The target is a DUF1993 domain-containing protein from Pseudomonadota.

Target sequence: MSLTLSQLAVPTLLNGLRRLSHVLEVGARHASEHGIDPATLIQARLAPDMLPLSAQIQRVSDTAKGTGERLSGVPSPKLADTETTFDELQARLAATIAYLESLTPEQVDSGAEREITLKFGKLGTRFNGVDYLLQFGLPNFHFHVVTAYDILRNQGVPVGKLDYLGPIGTPITE

Starting minibinder sequence: MLTYSSKELFKLANTMAEFIRSSDEEDKAALYAQAKEMAKGNPELQIFFDSLDEAENDEDKEDPFKTFLLVYA

Computed backbone of the complex, before any changes:
Amino acid sequence: MSLTLSQLAVPTLLNGLRRLSHVLEVGARHASEHGIDPATLIQARLAPDMLPLSAQIQRVSDTAKGTGERLSGVPSPKLADTETTFDELQARLAATIAYLESLTPEQVDSGAEREITLKFGKLGTRFNGVDYLLQFGLPNFHFHVVTAYDILRNQGVPVGKLDYLGPIGTPITE
Amino acid sequence: MLTYSSKELFKLANTMAEFIRSSDEEDKAALYAQAKEMAKGNPELQIFFDSLDEAENDEDKEDPFKTFLLVYA
Repeated sequence: MSLTLSQLAVPTLLNGLRRLSHVLEVGARHASEHGIDPATLIQARLAPDMLPLSAQIQRVSDTAKGTGERLSGVPSPKLADTETTFDELQARLAATIAYLESLTPEQVDSGAEREITLKFGKLGTRFNGVDYLLQFGLPNFHFHVVTAYDILRNQGVPVGKLDYLGPIGTPITE
Repeated sequence: MLTYSSKELFKLANTMAEFIRSSDEEDKAALYAQAKEMAKGNPELQIFFDSLDEAENDEDKEDPFKTFLLVYA
């Protein structure tokens, strides 16, 4: 049995997006319960030269939908980087989830040998679909998800590893 | 591809993110000029900005900036 791009890419991205939505929900509830201005969390950064929480979520969404689009060839929704509230960020995550859920295994698997380029002006880099996913798509996605989690944790939001991971495997008692 | 220090790339990425977020044409022009100034002395970034200077509007600059953020921020 071999793994396919559709078995690796879409379930992994969907899980991460859903866990991030959960972590954001904990963040929003924390702000409400403690009288914290939500903008304090949304604009928080781990370091002065790192992107704030809102931009981390935007990079998560862009990485996820961009991976889906590049592997499948199916256009992803255009999402402007304008969110200033938790509800707007949740809507962005939901739109990204809906897009990924719309992709068929055949569409995603068609990308395995496709030449993919990331271009910025005259500069760029080239991958096949497998290399794109393993060298950029998943590492970059998780980088921004973890950074978002860490921003909220550093701000005092009560999230732990289980909030990030969610349920894993099948529970057993021995 | 880019050989510039990670610290300088992060600063540049923040200026690009501000450019994308701004809706004011005067602010966008100032942010673009600031980003170009940060890029001085780096040949690869000069190639990048030379490409963008040929763009006819701010929307044509945003996609390359978003790609830059995606990779380097």

All structures and binding effects described here are computed, and none has been measured in an experiment.

## A73G

What happens when A73G removes the methyl group from the binder's last residue? Predicted affinity increases. Ala73 rests against target Leu51, whereas glycine only grazes Leu51 and target His144. The contacts do not explain the gain, though a more flexible terminus may help. This variant becomes the parent, the design on which further substitutions are made.

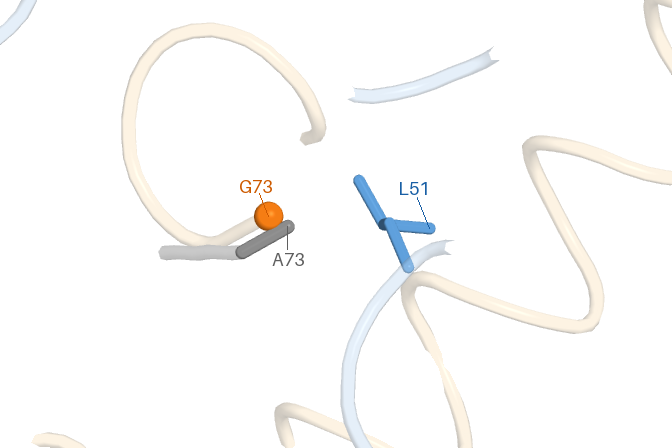
A73G beside target Leu51, with the old side chain gray, the new residue orange and the target blue. These views use one predicted model apiece and draw its polar contacts as dashes; a bond that most other predictions lack is treated as absent in the text.

## V71Y

How does helix 4 respond to V71Y? Predicted binding is weaker. Val71 sits against target Phe120 and Phe136, while the variant cannot be placed reliably. Tyrosine may be too bulky for this hydrophobic patch. Valine stays.

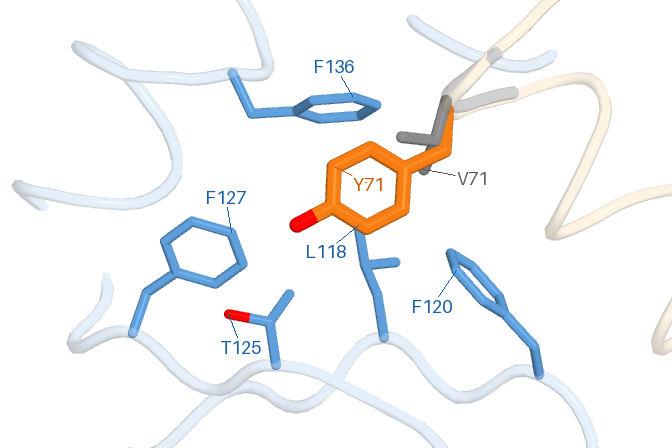
V71Y with target Leu118, Phe120 and Phe136.

## F68G and L69Y

What about F68G with L69Y, in the same helix? This variant ranks far lower and is dropped. In the parent, Phe68 meets target Phe120 and Leu69 lies along target Arg59. The new pose is uncertain, but glycine removes an aromatic ring and may destabilize the helix. Tyrosine could share the blame.

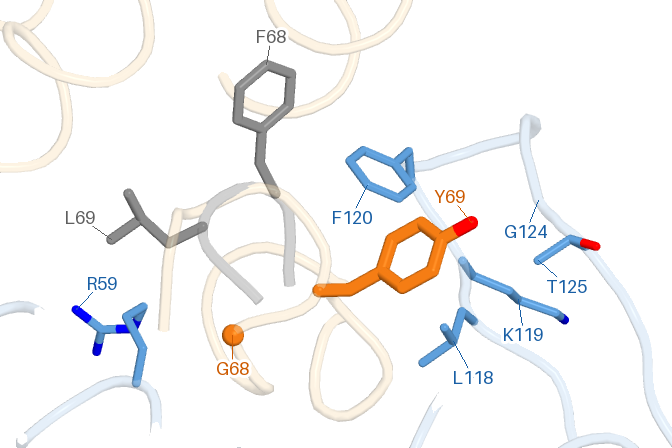
F68G and L69Y laid onto the parent's pose, near target Arg59 and Phe120.

## F48W and K66V

Does pairing F48W in helix 3 with K66V in helix 4 help or hurt? It is expected to reduce affinity, so the parent stands. Binder Phe48 contacts target Phe120. Binder Lys66, although near target Arg59 and Arg92, forms salt bridges with target Asp62 and Asp81. The variant has no dependable pose, but valine cannot make those bridges, which may contribute.

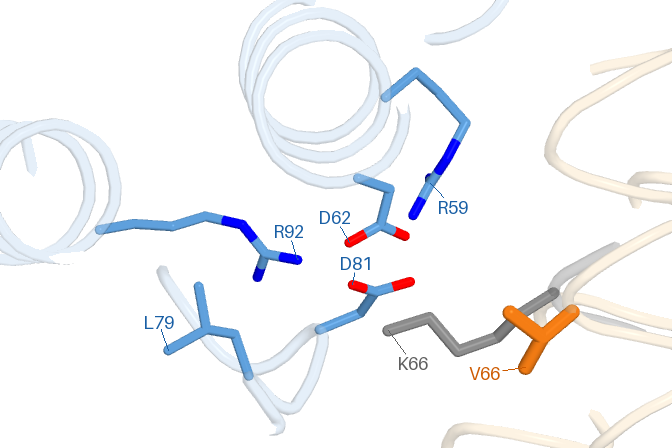
K66V among target Arg59, Asp62, Asp81 and Arg92.

## M1L and P64Q

What follows from M1L at the N-terminus and P64Q in helix 4? Predicted binding is stronger, and both are kept. Met1 touches target Phe120, Gly124 and Thr125, while Leu1 only brushes Gly124. Gln64, however, donates a hydrogen bond to the backbone of target Gly121, where proline had no lasting contact, and binder Ser51 settles against Gly121 too. The new bond is a plausible cause, though neither substitution is tested alone.

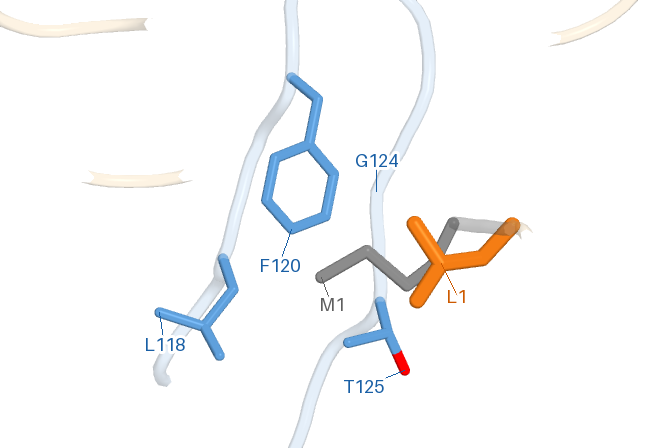
M1L near target Phe120, Gly124 and Thr125.

## I20E and I47E

How do two acidic residues fare, I20E in helix 1 and I47E in helix 3? The variant ranks higher and becomes the parent. Position 47 trades contact with target Leu123 for a salt bridge to target Lys122, and binder Arg21 gains a hydrogen bond to target Ser54. These gains may outweigh a cost at position 20, where a nonpolar contact with target Asp81 gives way to neighboring negative charges.

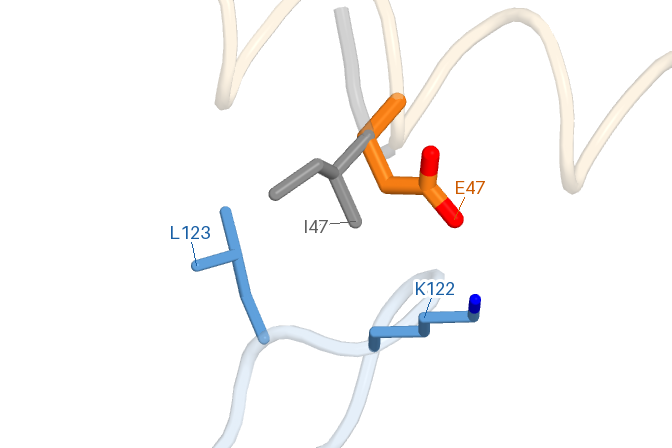
I47E beside target Lys122 and Leu123.

## L2Y and L70E

Which way does the prediction move with L2Y in the opening loop and L70E in helix 4? Predicted affinity decreases, and neither is kept. Position 2 makes no steady contact either way. Glu70 gains a salt bridge to target Arg70 and still meets target Phe136, but loses leucine's contacts with target Asp62 and Thr63. The bridge may not repay the cost of partly burying a charge.

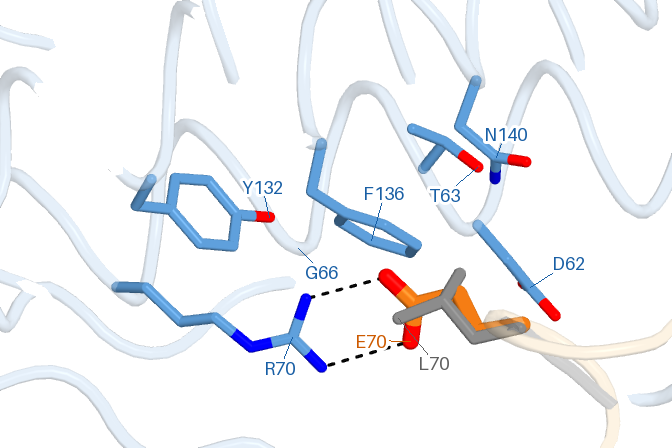
L70E with target Asp62, Thr63, Arg70 and Phe136.

## A13S and F68H

What do A13S in helix 1 and F68H in helix 4 bring? They are expected to reduce affinity, leaving the parent in place. Ser13 skims target Leu51, where alanine had no steady contact. His68 keeps little of phenylalanine's contact with target Phe120, and binder Gln64 slips off that ring too. The smaller, more polar histidine may be a poorer partner for it.

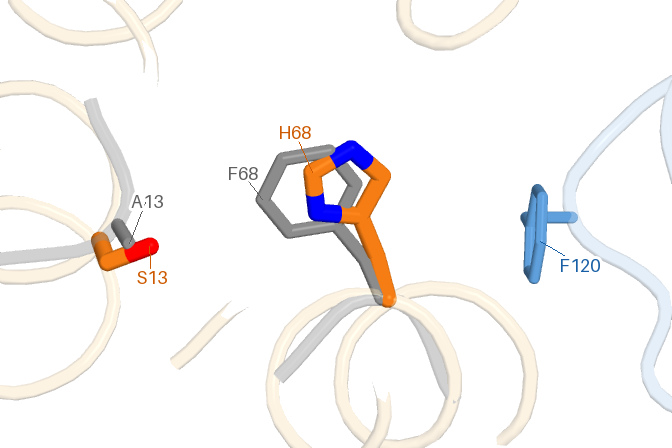
F68H and A13S, shown with target Phe120.

## A13R and F48I

And if A13R comes with F48I? Predicted binding is much weaker, and the pair is discarded. Arg13 reaches target Leu51, and Ile48 still meets target Phe120. Elsewhere, binder Arg21 loses its bond to target Ser54 and binder Gln64 leaves Phe120, suggesting an unfavorable shift across the interface.

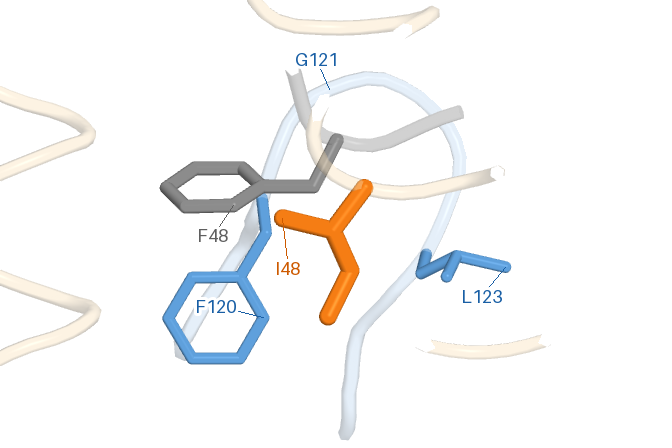
F48I near target Phe120, Gly121 and Leu123.

## A13Y

What does A13Y do by itself? Predicted affinity decreases sharply, so alanine remains. Neither residue touches the target consistently, and the loss of contact between binder Gln64 and target Phe120 hardly explains so large a fall. A bulky ring may disturb the binder's own packing.

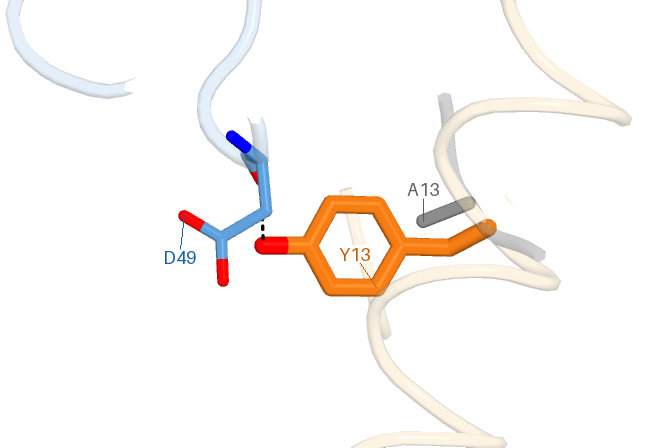
A13Y, shown with target Asp49.

## E47W and F48S

How does helix 3 take E47W together with F48S? The pair is expected to enhance affinity and is carried forward. Trp47 gives up the salt bridge but still lies against target Lys122. Ser48 keeps phenylalanine's contact with target Phe120, adds one with Gly121, and hydrogen-bonds to the target backbone at Phe120, Lys122 and Leu123. A small polar side chain probably lets this stretch approach closely, although tryptophan may also contribute.

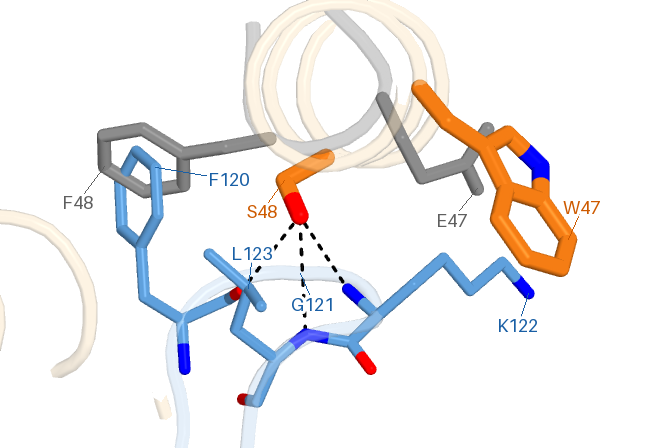
E47W and F48S beside target Phe120, Gly121, Lys122 and Leu123.

## F10L and A17I

Where do F10L and A17I, both in helix 1, leave the design? It ranks far lower, and the parent is unchanged. Leu10 retains little of phenylalanine's contact with target Asp49, while Ile17 presses on target Leu51 more than alanine does. Binder Leu1, which holds target Gly124 and Thr125 in this parent, loses both, so the binder may sit differently.

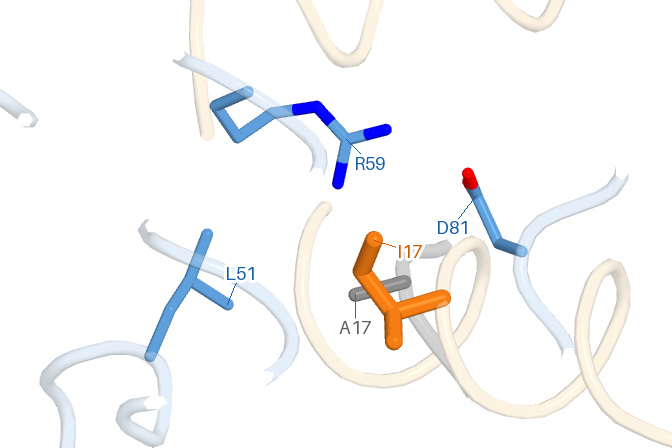
A17I with target Leu51, Arg59 and Asp81.

## S48F and S51G

What if S48F restores phenylalanine while S51G trims the same helix? Predicted affinity decreases greatly, so both serines stay. Phe48 touches target Phe120 but forfeits serine's hydrogen bonds to the backbone. Ser51 leans on target Lys122, whereas glycine just grazes target Gly121. This supports a role for Ser48, though glycine may also loosen the helix.

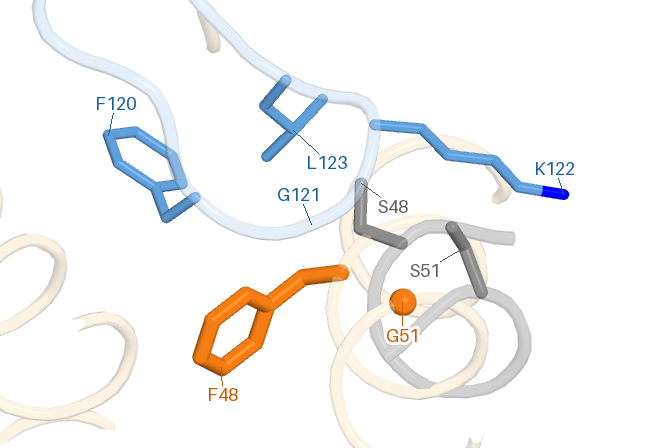
S48F and S51G near target Phe120, Gly121, Lys122 and Leu123.

## Y4F and T67I

What comes of removing two hydroxyls, with Y4F in the opening loop and T67I in helix 4? Predicted binding is weaker, and neither is adopted. Position 4 stays out of steady contact, and position 67 meets target Leu118 either way. The cost may be indirect, as hydrogen bonds disappear between binder Leu1 and target Gly124 and between binder Ser48 and target Leu123.

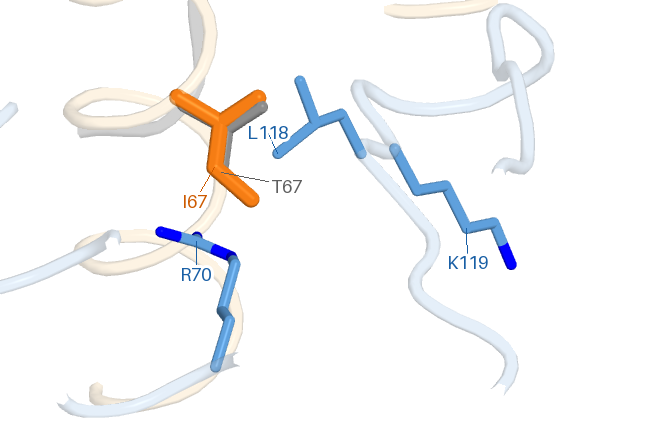
T67I beside target Arg70, Leu118 and Lys119.

## L2Y and T67I

How does T67I fare with L2Y instead? This variant also ranks lower and is set aside. Ile67 keeps threonine's contact with target Leu118, but Tyr2 loses the one Leu2 now makes with target Leu123. Binder Leu1 again loses its bond to target Gly124. The repetition casts suspicion on T67I without isolating it.

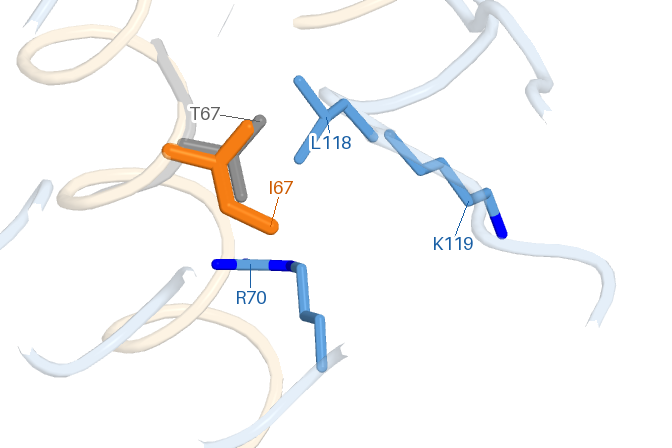
T67I with target Arg70, Leu118 and Lys119.

## R21I and W47Y

What is the effect of R21I in helix 1 with W47Y in helix 3? Predicted binding is far weaker, and the parent is retained. Binder Arg21 hydrogen-bonds to target Ser54, which isoleucine's side chain cannot do, and tyrosine offers target Lys122 a smaller ring than Trp47 does. Either could matter, but the variant's placement is too uncertain to tell.

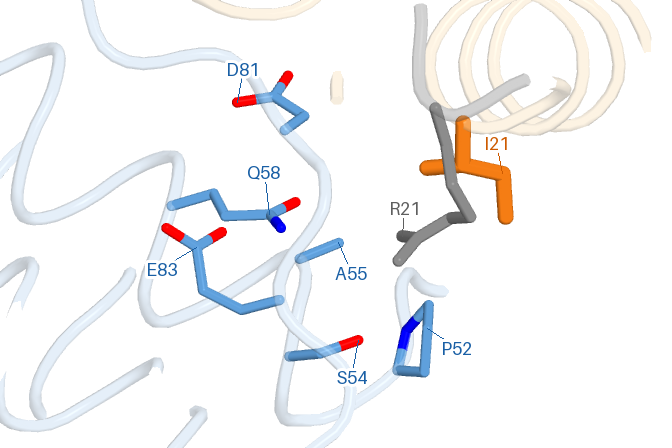
R21I near target Ser54, Gln58 and Asp81.

## What the target wants

The best design comes from the E47W and F48S variant. It differs from the start by M1L, I20E, I47W, F48S, P64Q and A73G, ranks far higher, and has a confidently modeled interface.

Final sequence: LLTYSSKELFKLANTMAEFERSSDEEDKAALYAQAKEMAKGNPELQWSFDSLDEAENDEDKEDQFKTFLLVYG

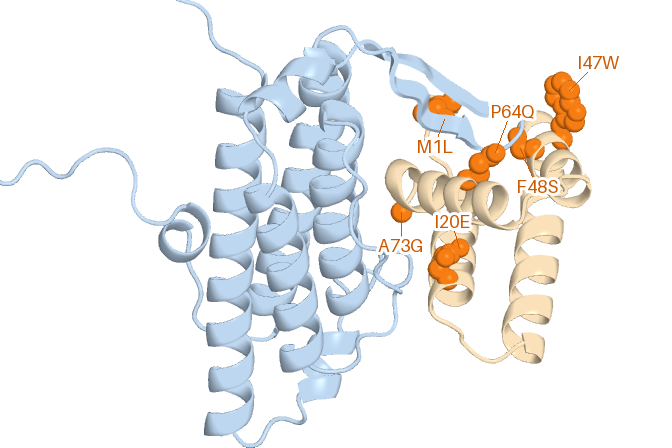
The final complex, with the target pale blue, the binder pale orange and side chains that differ from the start as orange spheres.

The predictions favor a binder that surrounds the target stretch from Phe120 to Leu123 with two kinds of chemistry. Hydrophobic binder residues cover its side chains: Phe49, Leu52, Phe65 and Phe68 around Phe120, Trp47 along Lys122, and Leu1, Leu2 and Leu45 against Leu123. Polar binder residues, the small Ser48 and the longer Gln64, bond to its backbone.

Elsewhere, the favored binder keeps aliphatic Leu70 and Val71 against target Phe136, a positive Lys66 between target Asp62 and Asp81, and an aromatic Phe10 on target Asp49. Its Asn14 and Arg21 supply hydrogen bonds, and it ends in glycine.

The predictions disfavor tyrosine at binder positions 13 and 71. They also argue against a charge at 70, bulky hydrophobic residues at 48, isoleucine at 67, and glycine within the helices at 51 or 68, though these lessons rest on paired substitutions and are less certain.